Mutations in a nanobody designed against ClpS

The target was the bacterial ATP-dependent Clp protease adapter protein ClpS.

Target sequence: MPKGKPRAKPEGDVEVVTEKGTRTEKPRLWRVILHNDDYTTMEFVIEVLTSVFNKTAAEATDLMWQVHRRGACVAGVYTHEVAETKIGRVEAMAREAEFPFLATMERDE

Starting nanobody, numbered sequentially along the chain: EVQLVESGGGLVQTGDSLRLSCAASGSDGEIKAEAWFRQAPGKQRELVARVFKEDRTFYADFAKVRFTISRDTAKQTVYLQMSSLRPEDTAVYYCAVAYKHRMYWGQGTQVTVSS

Structure prediction before any mutation:
């Protein structure tokens, strides 16, 4: 009989990590960008950053001020599929709260 | 594929007005937002203005009084009306749209404001 399976690992969204010295064949990464508007509340932006992008309260507050001050922030860097999924979650949250909050993605170069 | 073509840039004097236009093509669905960005030499690209559905708008602080973003949905064209131009407004101005989760960019149009 095979040995018992490892204990369960914590589950959650996964940021892509690249092992040092790996081949250049790794998938290219995408930045998810959150965009400011005059209608979405600061509290909602913080909730998005903590719940979708797994930021701490301190990190989310700093990023929220970047959105307010600079018009946008980078919420995280992911593979294409993960970035699309996170944008979809943001869109669902914004739709439910009736905010025009916008998330997009672009190549991380 | 979405393509964006900016026009209307050029050399003007301090105090002049200028209207930039951006024609979009290749979208067969809803564009979520249209925007203008600018990039001056040696500086980071910065948002100037954005328009969302139902003509909700956002303006950077430097643009709130002097610039107006608008769109003509039938022509798939977005505009930036710039008034009271200053030398600090000298930059390449880029049109951008958010379509199917991605931001698409034009090639940019140069605006130069002389004293």
């Amino acid at each position: 009989m095979p040995k018992g399976k490892p204990r369960a690992k914590p589950e959650g969204d996964v940021e892509v990590v690249t092992e040092k010295g790996t081949r250049t064949e790794k998938p290219r990464l995408w930045r998810v960008i959150l965009h400011n508007d005059d209608y979405t509340t600061m509290e909602f932006v913080i909730e998005v950053l903590t719940s979708v992008f797994n930021k701490t309260a301190a990190e989310a507050t700093d990023l929220m001020w970047q959105v307010h001050r600079r018009g946008a922030c980078v919420a995280g860097v992911y593979t294409h599929e993960v970035a699309e999924t996170k944008i979809g979650r943001v869109e669902a949250m914004a739709r439910e709260a009736e905010f025009p909050f916008l998330a997009t993605m672009e190549r991380d170069e | 594929e979405v393509q964006l073509v900016e026009s209307g840039g050029g050399l003007v004097q301090t105090g002049d007005s200028l209207r930039l236009s951006c024609a979009a093509s290749g979208s067969d669905g809803e564009i979520k937002a249209e925007a203008w960005f600018r990039q001056a030499p040696g500086k980071q690209r910065e948002l100037v203005a954005r328009v969302f559905k139902e003509d909700r708008t956002f303006y950077a602080d430097f643009a709130k009084v002097r610039f107006t973003i608008s769109r003509d949905t039938a022509k798939q064209t977005v505009y930036l009306q710039m008034s009271s131009l200053r030398p600090e407004d000298t930059a390449v101005y880029y049109c951008a749209v958010a379509y199917k989760h991605r931001m698409y960019w034009g090639q940019g149009t140069q605006v130069t404001v002389s004293s």

All structures and changes in binding described here were computed predictions, not measurements.

Step 1 introduced R50Y/T57N into CDR2 of the starting design, the first incumbent. Binder R50 had hydrogen-bonded to and packed against target H35, while binder T57 only grazed target D38 and Y39. The predicted effect was negative, and the incumbent was kept. No reliable pose emerged for the variant. Losing the arginine's hydrogen bond may have mattered, but the two mutations could not be separated.

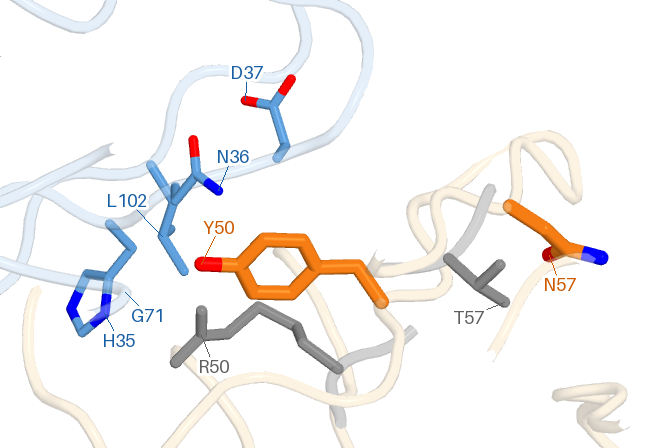
R50Y/T57N near target H35, N36 and D37, with old side chains in gray, new ones in orange and target residues in blue. Throughout, dashed lines are the polar contacts of just the one model drawn; only those that persist from model to model count as bonds in the text.

Step 2 made H101N/R102I in CDR3. Binder H101 had rested on target I87, in a helix, and formed a backbone-to-backbone hydrogen bond with target M105, in a strand; binder R102 lay against target W30. The variant was predicted to bind more tightly and became the incumbent. N101 preserved the histidine's contacts, and I102 packed on target M105 as well as W30. Hydrogen bonds also appeared between the backbones of binder M103 and target M105, and from binder W105 to target E106. The pair probably seated CDR3 better along the target strand, though neither mutation could be credited alone.

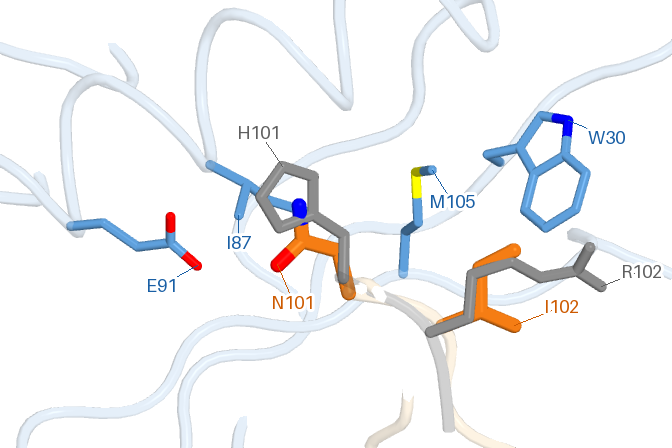
H101N/R102I with target W30, I87, E91 and M105.

Step 3 tested N101F, replacing the asparagine that touched target I87 and bonded through its backbone to target M105. The mutant was expected to be a weaker binder and was dropped. Its pose could not be modelled with confidence, so the idea that a phenyl ring fitted poorly between helix and strand remained a conjecture.

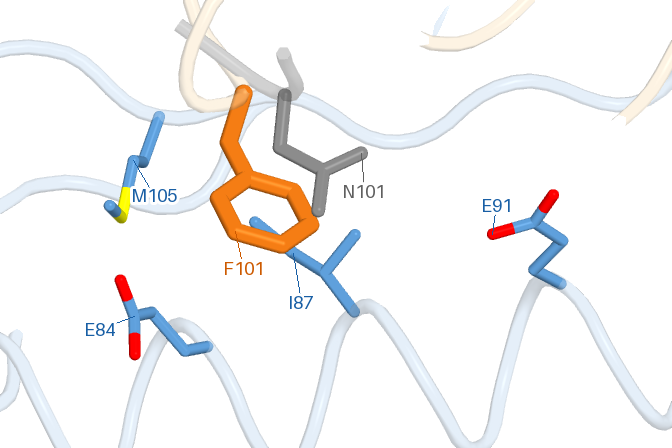
N101F with target E84, I87, E91 and M105.

Step 4 combined F52L/F58Y in CDR2. In the incumbent, binder F52 packed on target D37, and binder F58 on target N36, D37 and D38. Predicted binding was essentially unchanged, and neither mutation was retained. L52 lay against target L102 instead of D37, while Y58 kept the ring's contacts and added a hydrogen bond to target N36. These exchanges apparently brought no net benefit.

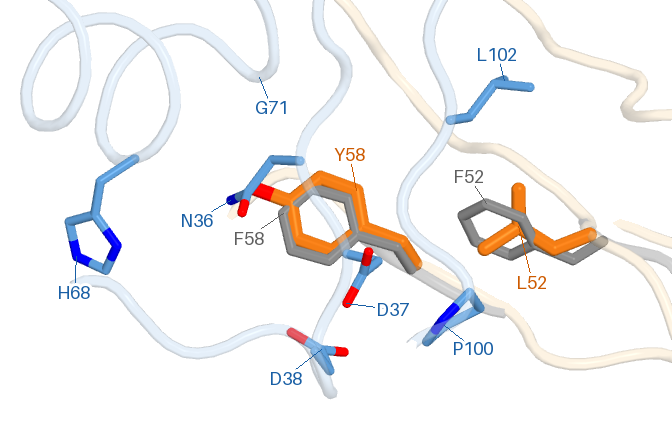
F52L/F58Y with target N36, D37, D38 and L102.

Step 5 applied F58Y alone, at the ring lying over target N36, D37 and D38. The predicted effect was neutral, so the incumbent stood. The tyrosine again hydrogen-bonded to target N36 and packed on N36 and D37, though no longer on D38. A hydrogen bond at a protein surface often just replaces one to water, which may be why this one added nothing.

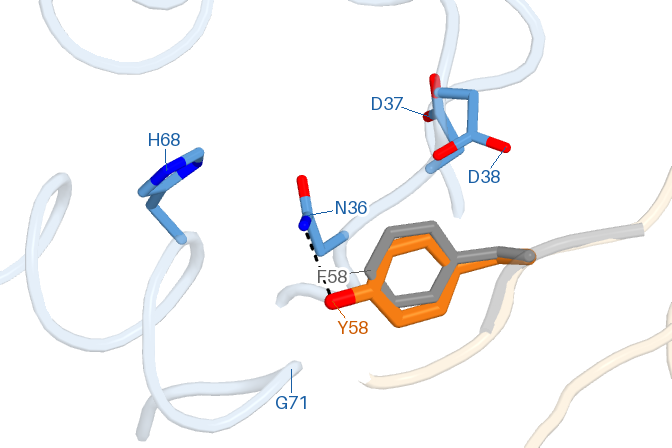
F58Y with target N36, D37 and D38.

Step 6 introduced A98V in CDR3, where the alanine had touched target L102. The result was a large predicted gain, and the mutation was carried forward. The valine reached target T104 as well as L102, and the pose shifted. Binder R50 left target H35 for L102, binder F58 came to rest on target Y39 and P100, and binder K32 lost contact with target L102. The extra methyl groups probably filled space over a largely nonpolar patch, although the benefit may have come as much from the repositioning as from the valine's own contacts.

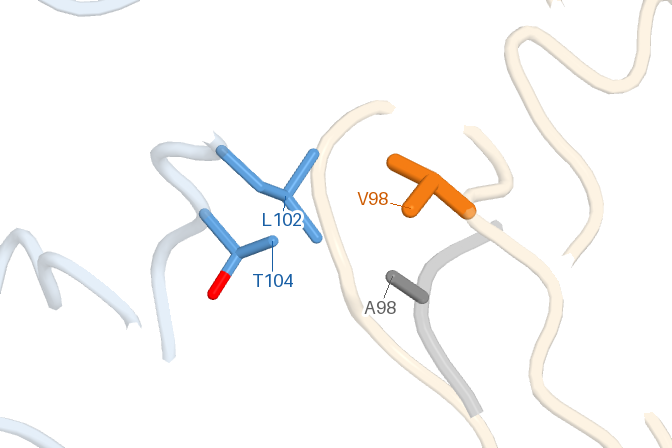
A98V with target L102 and T104.

Step 7 made M103R in CDR3, replacing a methionine that packed on target H35, L102 and T104. The mutant underperformed the incumbent in silico and was set aside. The arginine only brushed target H35 and M105, suggesting that the methionine's packing had been given up with nothing to replace it.

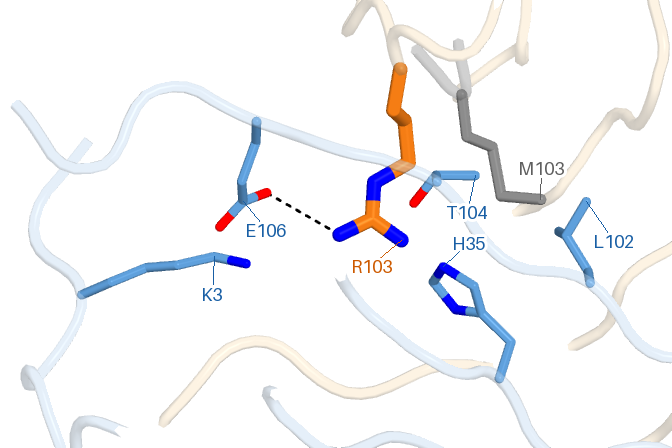
M103R with target H35, L102 and T104.

Step 8 paired F52Y/M103R. Binder F52 now made only marginal contact with target P100, while binder M103 still lay on target H35, L102 and T104. This variant was predicted to bind far more tightly and took over as the incumbent. Here R103 hydrogen-bonded to target H35 and packed on H35 and L102, whereas Y52 merely skimmed target F99 and P100. Binder R56 gained packing on target R95; binder R50 and V98 lost theirs on target L102, and V98 also left T104. Since M103R alone had been unfavorable, the tyrosine seemed to allow an arrangement in which the arginine was useful. Its own sparse contacts did not show how, and F52Y was never tested alone.

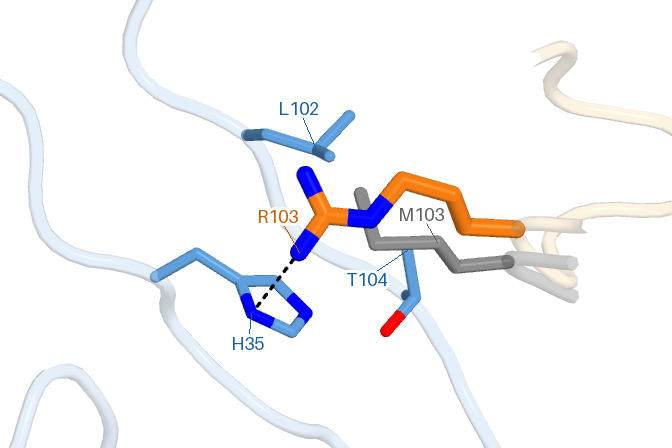
M103R with target H35, L102 and T104.

Step 9 made Y52L/R56N in CDR2. Binder Y52 had been in light contact with target F99 and P100, and binder R56 packed on target R95 despite their like charges. A large predicted loss followed, and the incumbent remained. L52 packed on target P100, but N56 found no stable partner. The pose shifted, and binder L47 lost its packing on target P100 and binder R50 its hydrogen bond to that residue's backbone. New contacts of binder V98 with target T104 and binder I102 with target W30 evidently did not compensate, nor did removing the like-charge pairing.

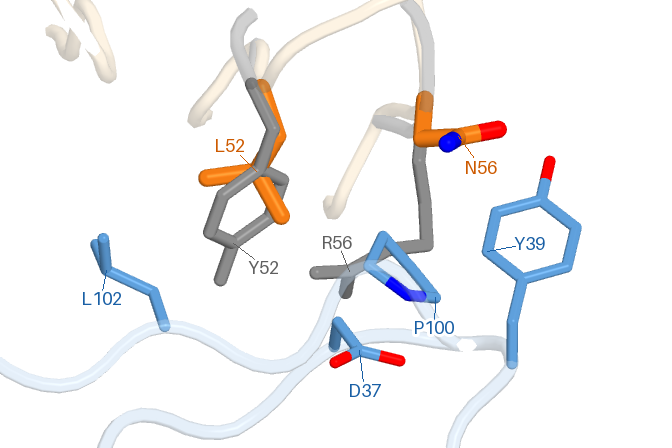
Y52L/R56N with target D37, Y39, P100 and L102, the old binder laid onto the new pose.

Step 10 tested D28I/N101Y. Binder D28, in CDR1, had no steady contact with the target; binder N101 packed on target I87 and M105 and held the backbone hydrogen bond to M105. The pair was expected to make a weaker binder and was not kept. I28 likewise stayed clear of the target. Y101 retained the asparagine's contacts and reached target E84, but binder K32 stopped packing on target E91. The bulky ring may have disturbed the fit along this helix, although a contribution from D28I could not be excluded.

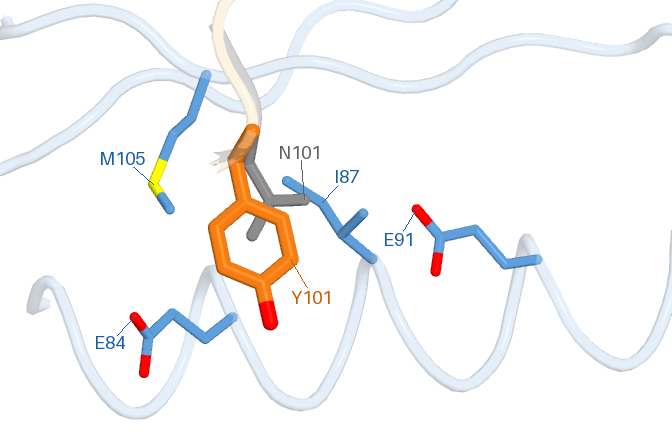
N101Y with target E84, I87, E91 and M105.

Step 11 introduced N101G/R103L. Binder N101 had rested on target I87 and M105, and binder R103 had hydrogen-bonded to target H35 while packing on H35 and L102. The predicted effect was strongly negative, leaving the incumbent in place. G101 kept only the backbone bond to target M105, and L103 packed on target L102 and T104 without engaging H35. The salt bridge from binder K32 to target E91 also disappeared. These losses probably outweighed a new hydrogen bond from binder R50 to the backbone of target F101 and the packing of binder I102 on target W30.

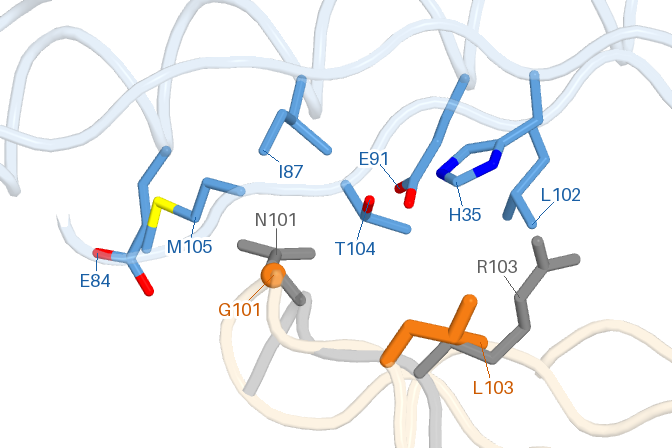
N101G/R103L with target H35, I87, E91, L102, T104 and M105.

Step 12 combined F58H/I102M. Binder F58 had lain on target Y39 and P100, while binder I102 by now barely reached target W30 and M105. The variant was predicted to bind more weakly and was discarded. H58 packed on target D37 and D38 and hydrogen-bonded to D38, and M102 packed on target W30 and M105. The pose shifted, however, removing the packing of binder K32 on target E91 and of binder L47 on target P100. Better local contacts may have come at the expense of the overall fit, but the cost could not be assigned to either mutation.

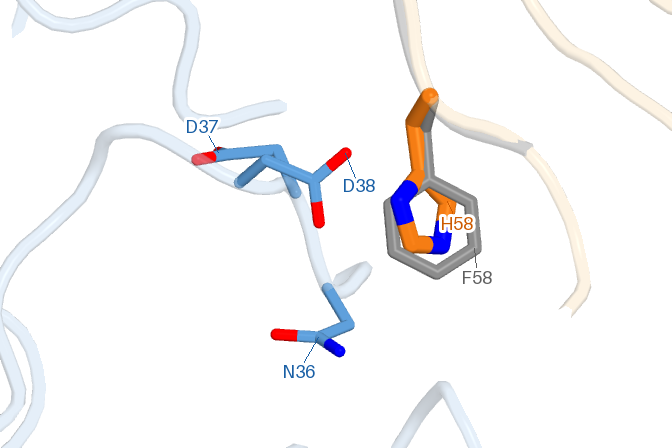
F58H with target N36, D37 and D38, the old binder laid onto the new pose.

Step 13 made the single mutation N101L, at the asparagine in contact with target I87 and M105. It gave a predicted loss and was not adopted. Like the tyrosine, the leucine kept the packing and the backbone bond and added target E84, while binder K32 again lost its packing on target E91. Because leucine is only modestly larger than asparagine, polarity as well as size may have counted here.

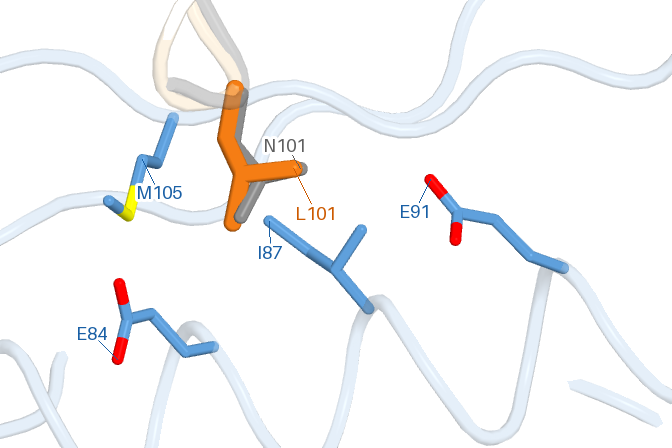
N101L with target E84, I87, E91 and M105.

Step 14 tested F58N, removing the ring that packed on target Y39 and P100. The mutant performed about as well as the incumbent in silico and did not replace it. N58 packed on target D37 and hydrogen-bonded to the backbone of D38. In a shifted pose, binder R50, Y52 and R56 picked up target L102, P100 and Y39, respectively, while binder K32 and L47 lost packing on target E91 and P100. CDR2 thus seemed able to meet these loops in more than one way. The result also showed that losing the K32 packing did not always carry a net penalty.

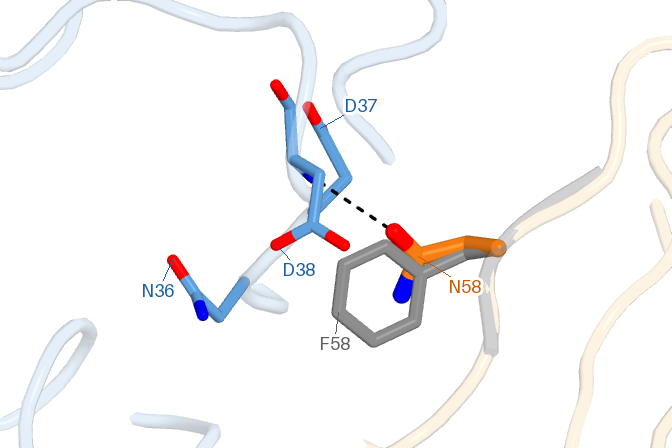
F58N with target N36, D37 and D38, the old binder laid onto the new pose.

Step 15 introduced E54V/R103E. Binder E54, in CDR2, had only grazed target R95, whereas binder R103 hydrogen-bonded to target H35 and packed on H35 and L102. The variant was expected to be a much weaker binder, and the incumbent was retained. V54 made no lasting contact, and E103 scarcely touched target H35, L102 and T104. New hydrogen bonds from binder Y52 and R56 to the backbone of target P100 and F99 did not make up the difference. Losing the arginine's hold on H35 was a plausible cause, though the removal of an acidic residue near target R95 may have contributed.

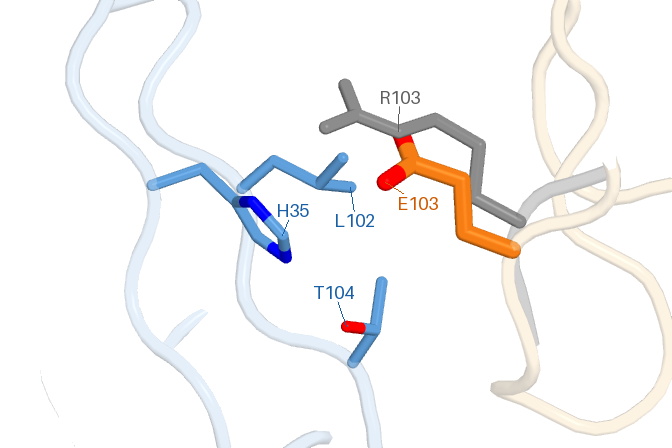
R103E with target H35, L102 and T104.

Step 16 made R50I/I102D. Binder R50 had donated a hydrogen bond to the backbone of target P100, and binder I102 sat loosely by target W30 and M105. The pair underperformed by a wide margin in silico and was rejected. I50 only brushed target D37 and P100, and D102 made no steady contact. The pose moved, bringing the binder's framework residues F37 and R45 to target D38 but breaking the salt bridge from binder K32 to target E91. Isoleucine cannot supply the arginine's hydrogen bond, and aspartate is a poor match for a nonpolar patch, so either could have been responsible.

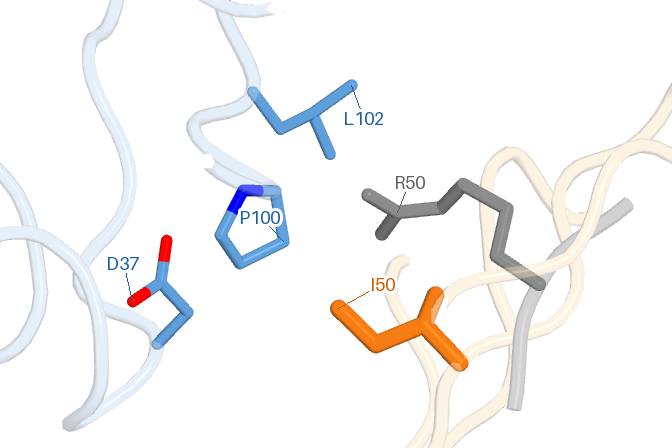
R50I with target D37, P100 and L102.

Step 17 tested K32A/Y52N. Binder K32, in CDR1, had packed on target E91 and formed a salt bridge with it, and binder Y52 lay at the edge of target F99 and P100. The predicted loss was large, and neither mutation was kept. The variant had no dependable pose. The outcome was consistent with a role for the salt bridge, the tyrosine or both.

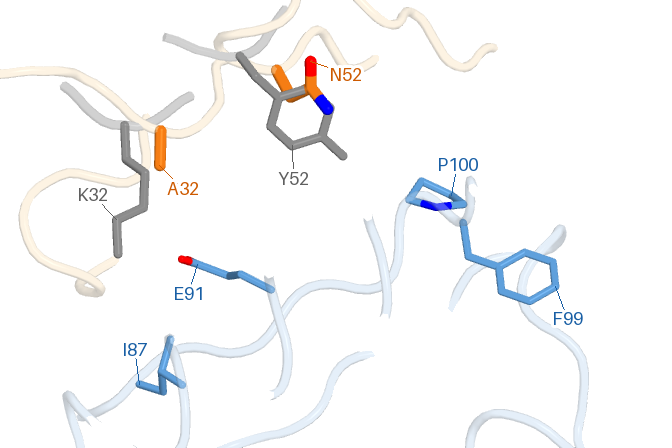
K32A/Y52N with target I87, E91, F99 and P100.

Step 18 introduced N101I, again replacing the asparagine on target I87 and M105. The mutant was predicted to bind far more weakly, so the incumbent held. I101 kept the backbone bond and packed on target E84, I87 and M105, but the pose shifted, and binder K32 and L47 lost their packing on target E91 and P100. Isoleucine branches next to the backbone, which may have made it harder to accommodate than leucine.

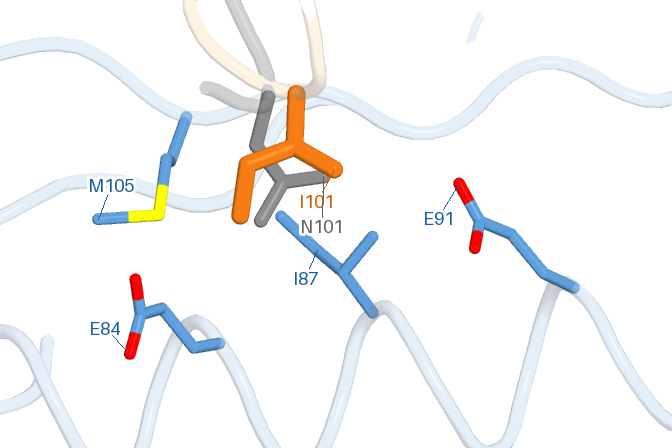
N101I with target E84, I87, E91 and M105.

Step 19 combined R50F/V98F. Binder R50 had hydrogen-bonded to the backbone of target P100, and binder V98 was in slight contact with target L102. The predicted effect was strongly negative, and the incumbent was unchanged. No trustworthy pose was obtained. The rings may have crowded the interface, and the arginine's hydrogen bond was necessarily lost, but the cause could not be resolved.

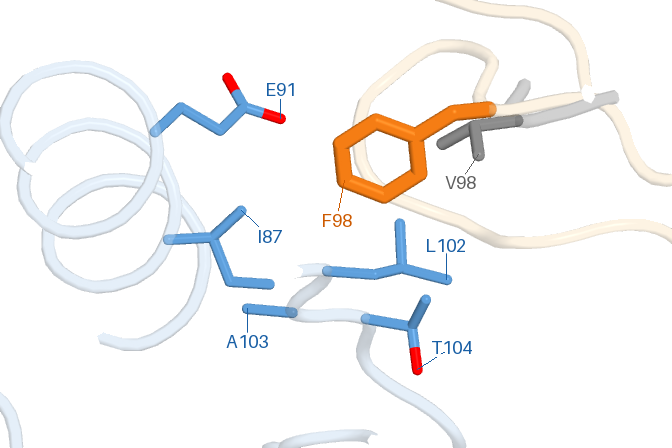
V98F with target I87, E91, L102 and T104.

The best design was the incumbent from step 8, carrying F52Y/A98V/H101N/R102I/M103R. It was predicted to bind far more tightly than the starting nanobody, and its interface was modelled with confidence.

Final sequence: EVQLVESGGGLVQTGDSLRLSCAASGSDGEIKAEAWFRQAPGKQRELVARVYKEDRTFYADFAKVRFTISRDTAKQTVYLQMSSLRPEDTAVYYCAVVYKNIRYWGQGTQVTVSS

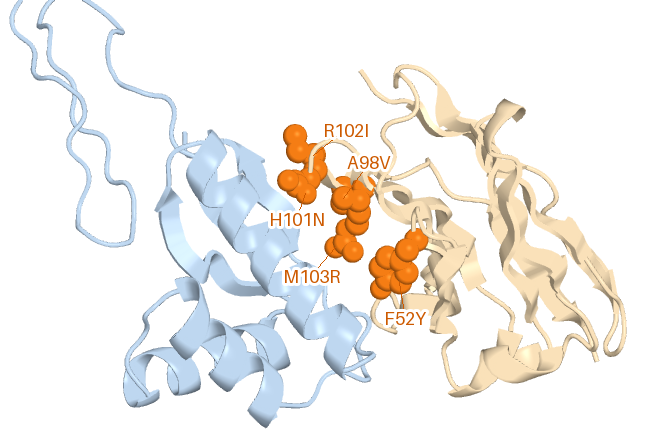
The final complex, with the target in pale blue, the binder in pale orange and the side chains that differ from the start as orange spheres.

Overall, the predictions favored a binder that spanned the target's helix, the neighboring strands and the loops around Y39 and P100. At binder position 101 they favored a compact, polar asparagine, resting on target I87 and bonding through its backbone to M105. Larger or more hydrophobic replacements fared worse even when they added contacts, as did glycine in a double mutant. Nearby, binder K32 supplied a positive charge for target E91. Valine was preferred to alanine at binder position 98, close to target L102, and isoleucine at 102 arrived as part of a favorable pair. Arginine at binder position 103 engaged target H35 and L102, but was favored only together with tyrosine at 52.

On the loop side, binder R50 bonded to the backbone of target P100, while binder F58 and the framework residues L47, A60 and D61 covered target P100 and Y39. Position 58 was tolerant, accepting tyrosine or asparagine at different stages with little predicted change. The like-charge pairs of binder E46 with target D38 and binder R56 with target R95 persisted, and no variant that relieved them did better. The predictions argued against stripping the basic side chains from binder positions 32, 50 and 103, although these were only ever removed in double mutants. They also argued against judging a mutation by its own new contacts, since these often came with losses elsewhere in the interface.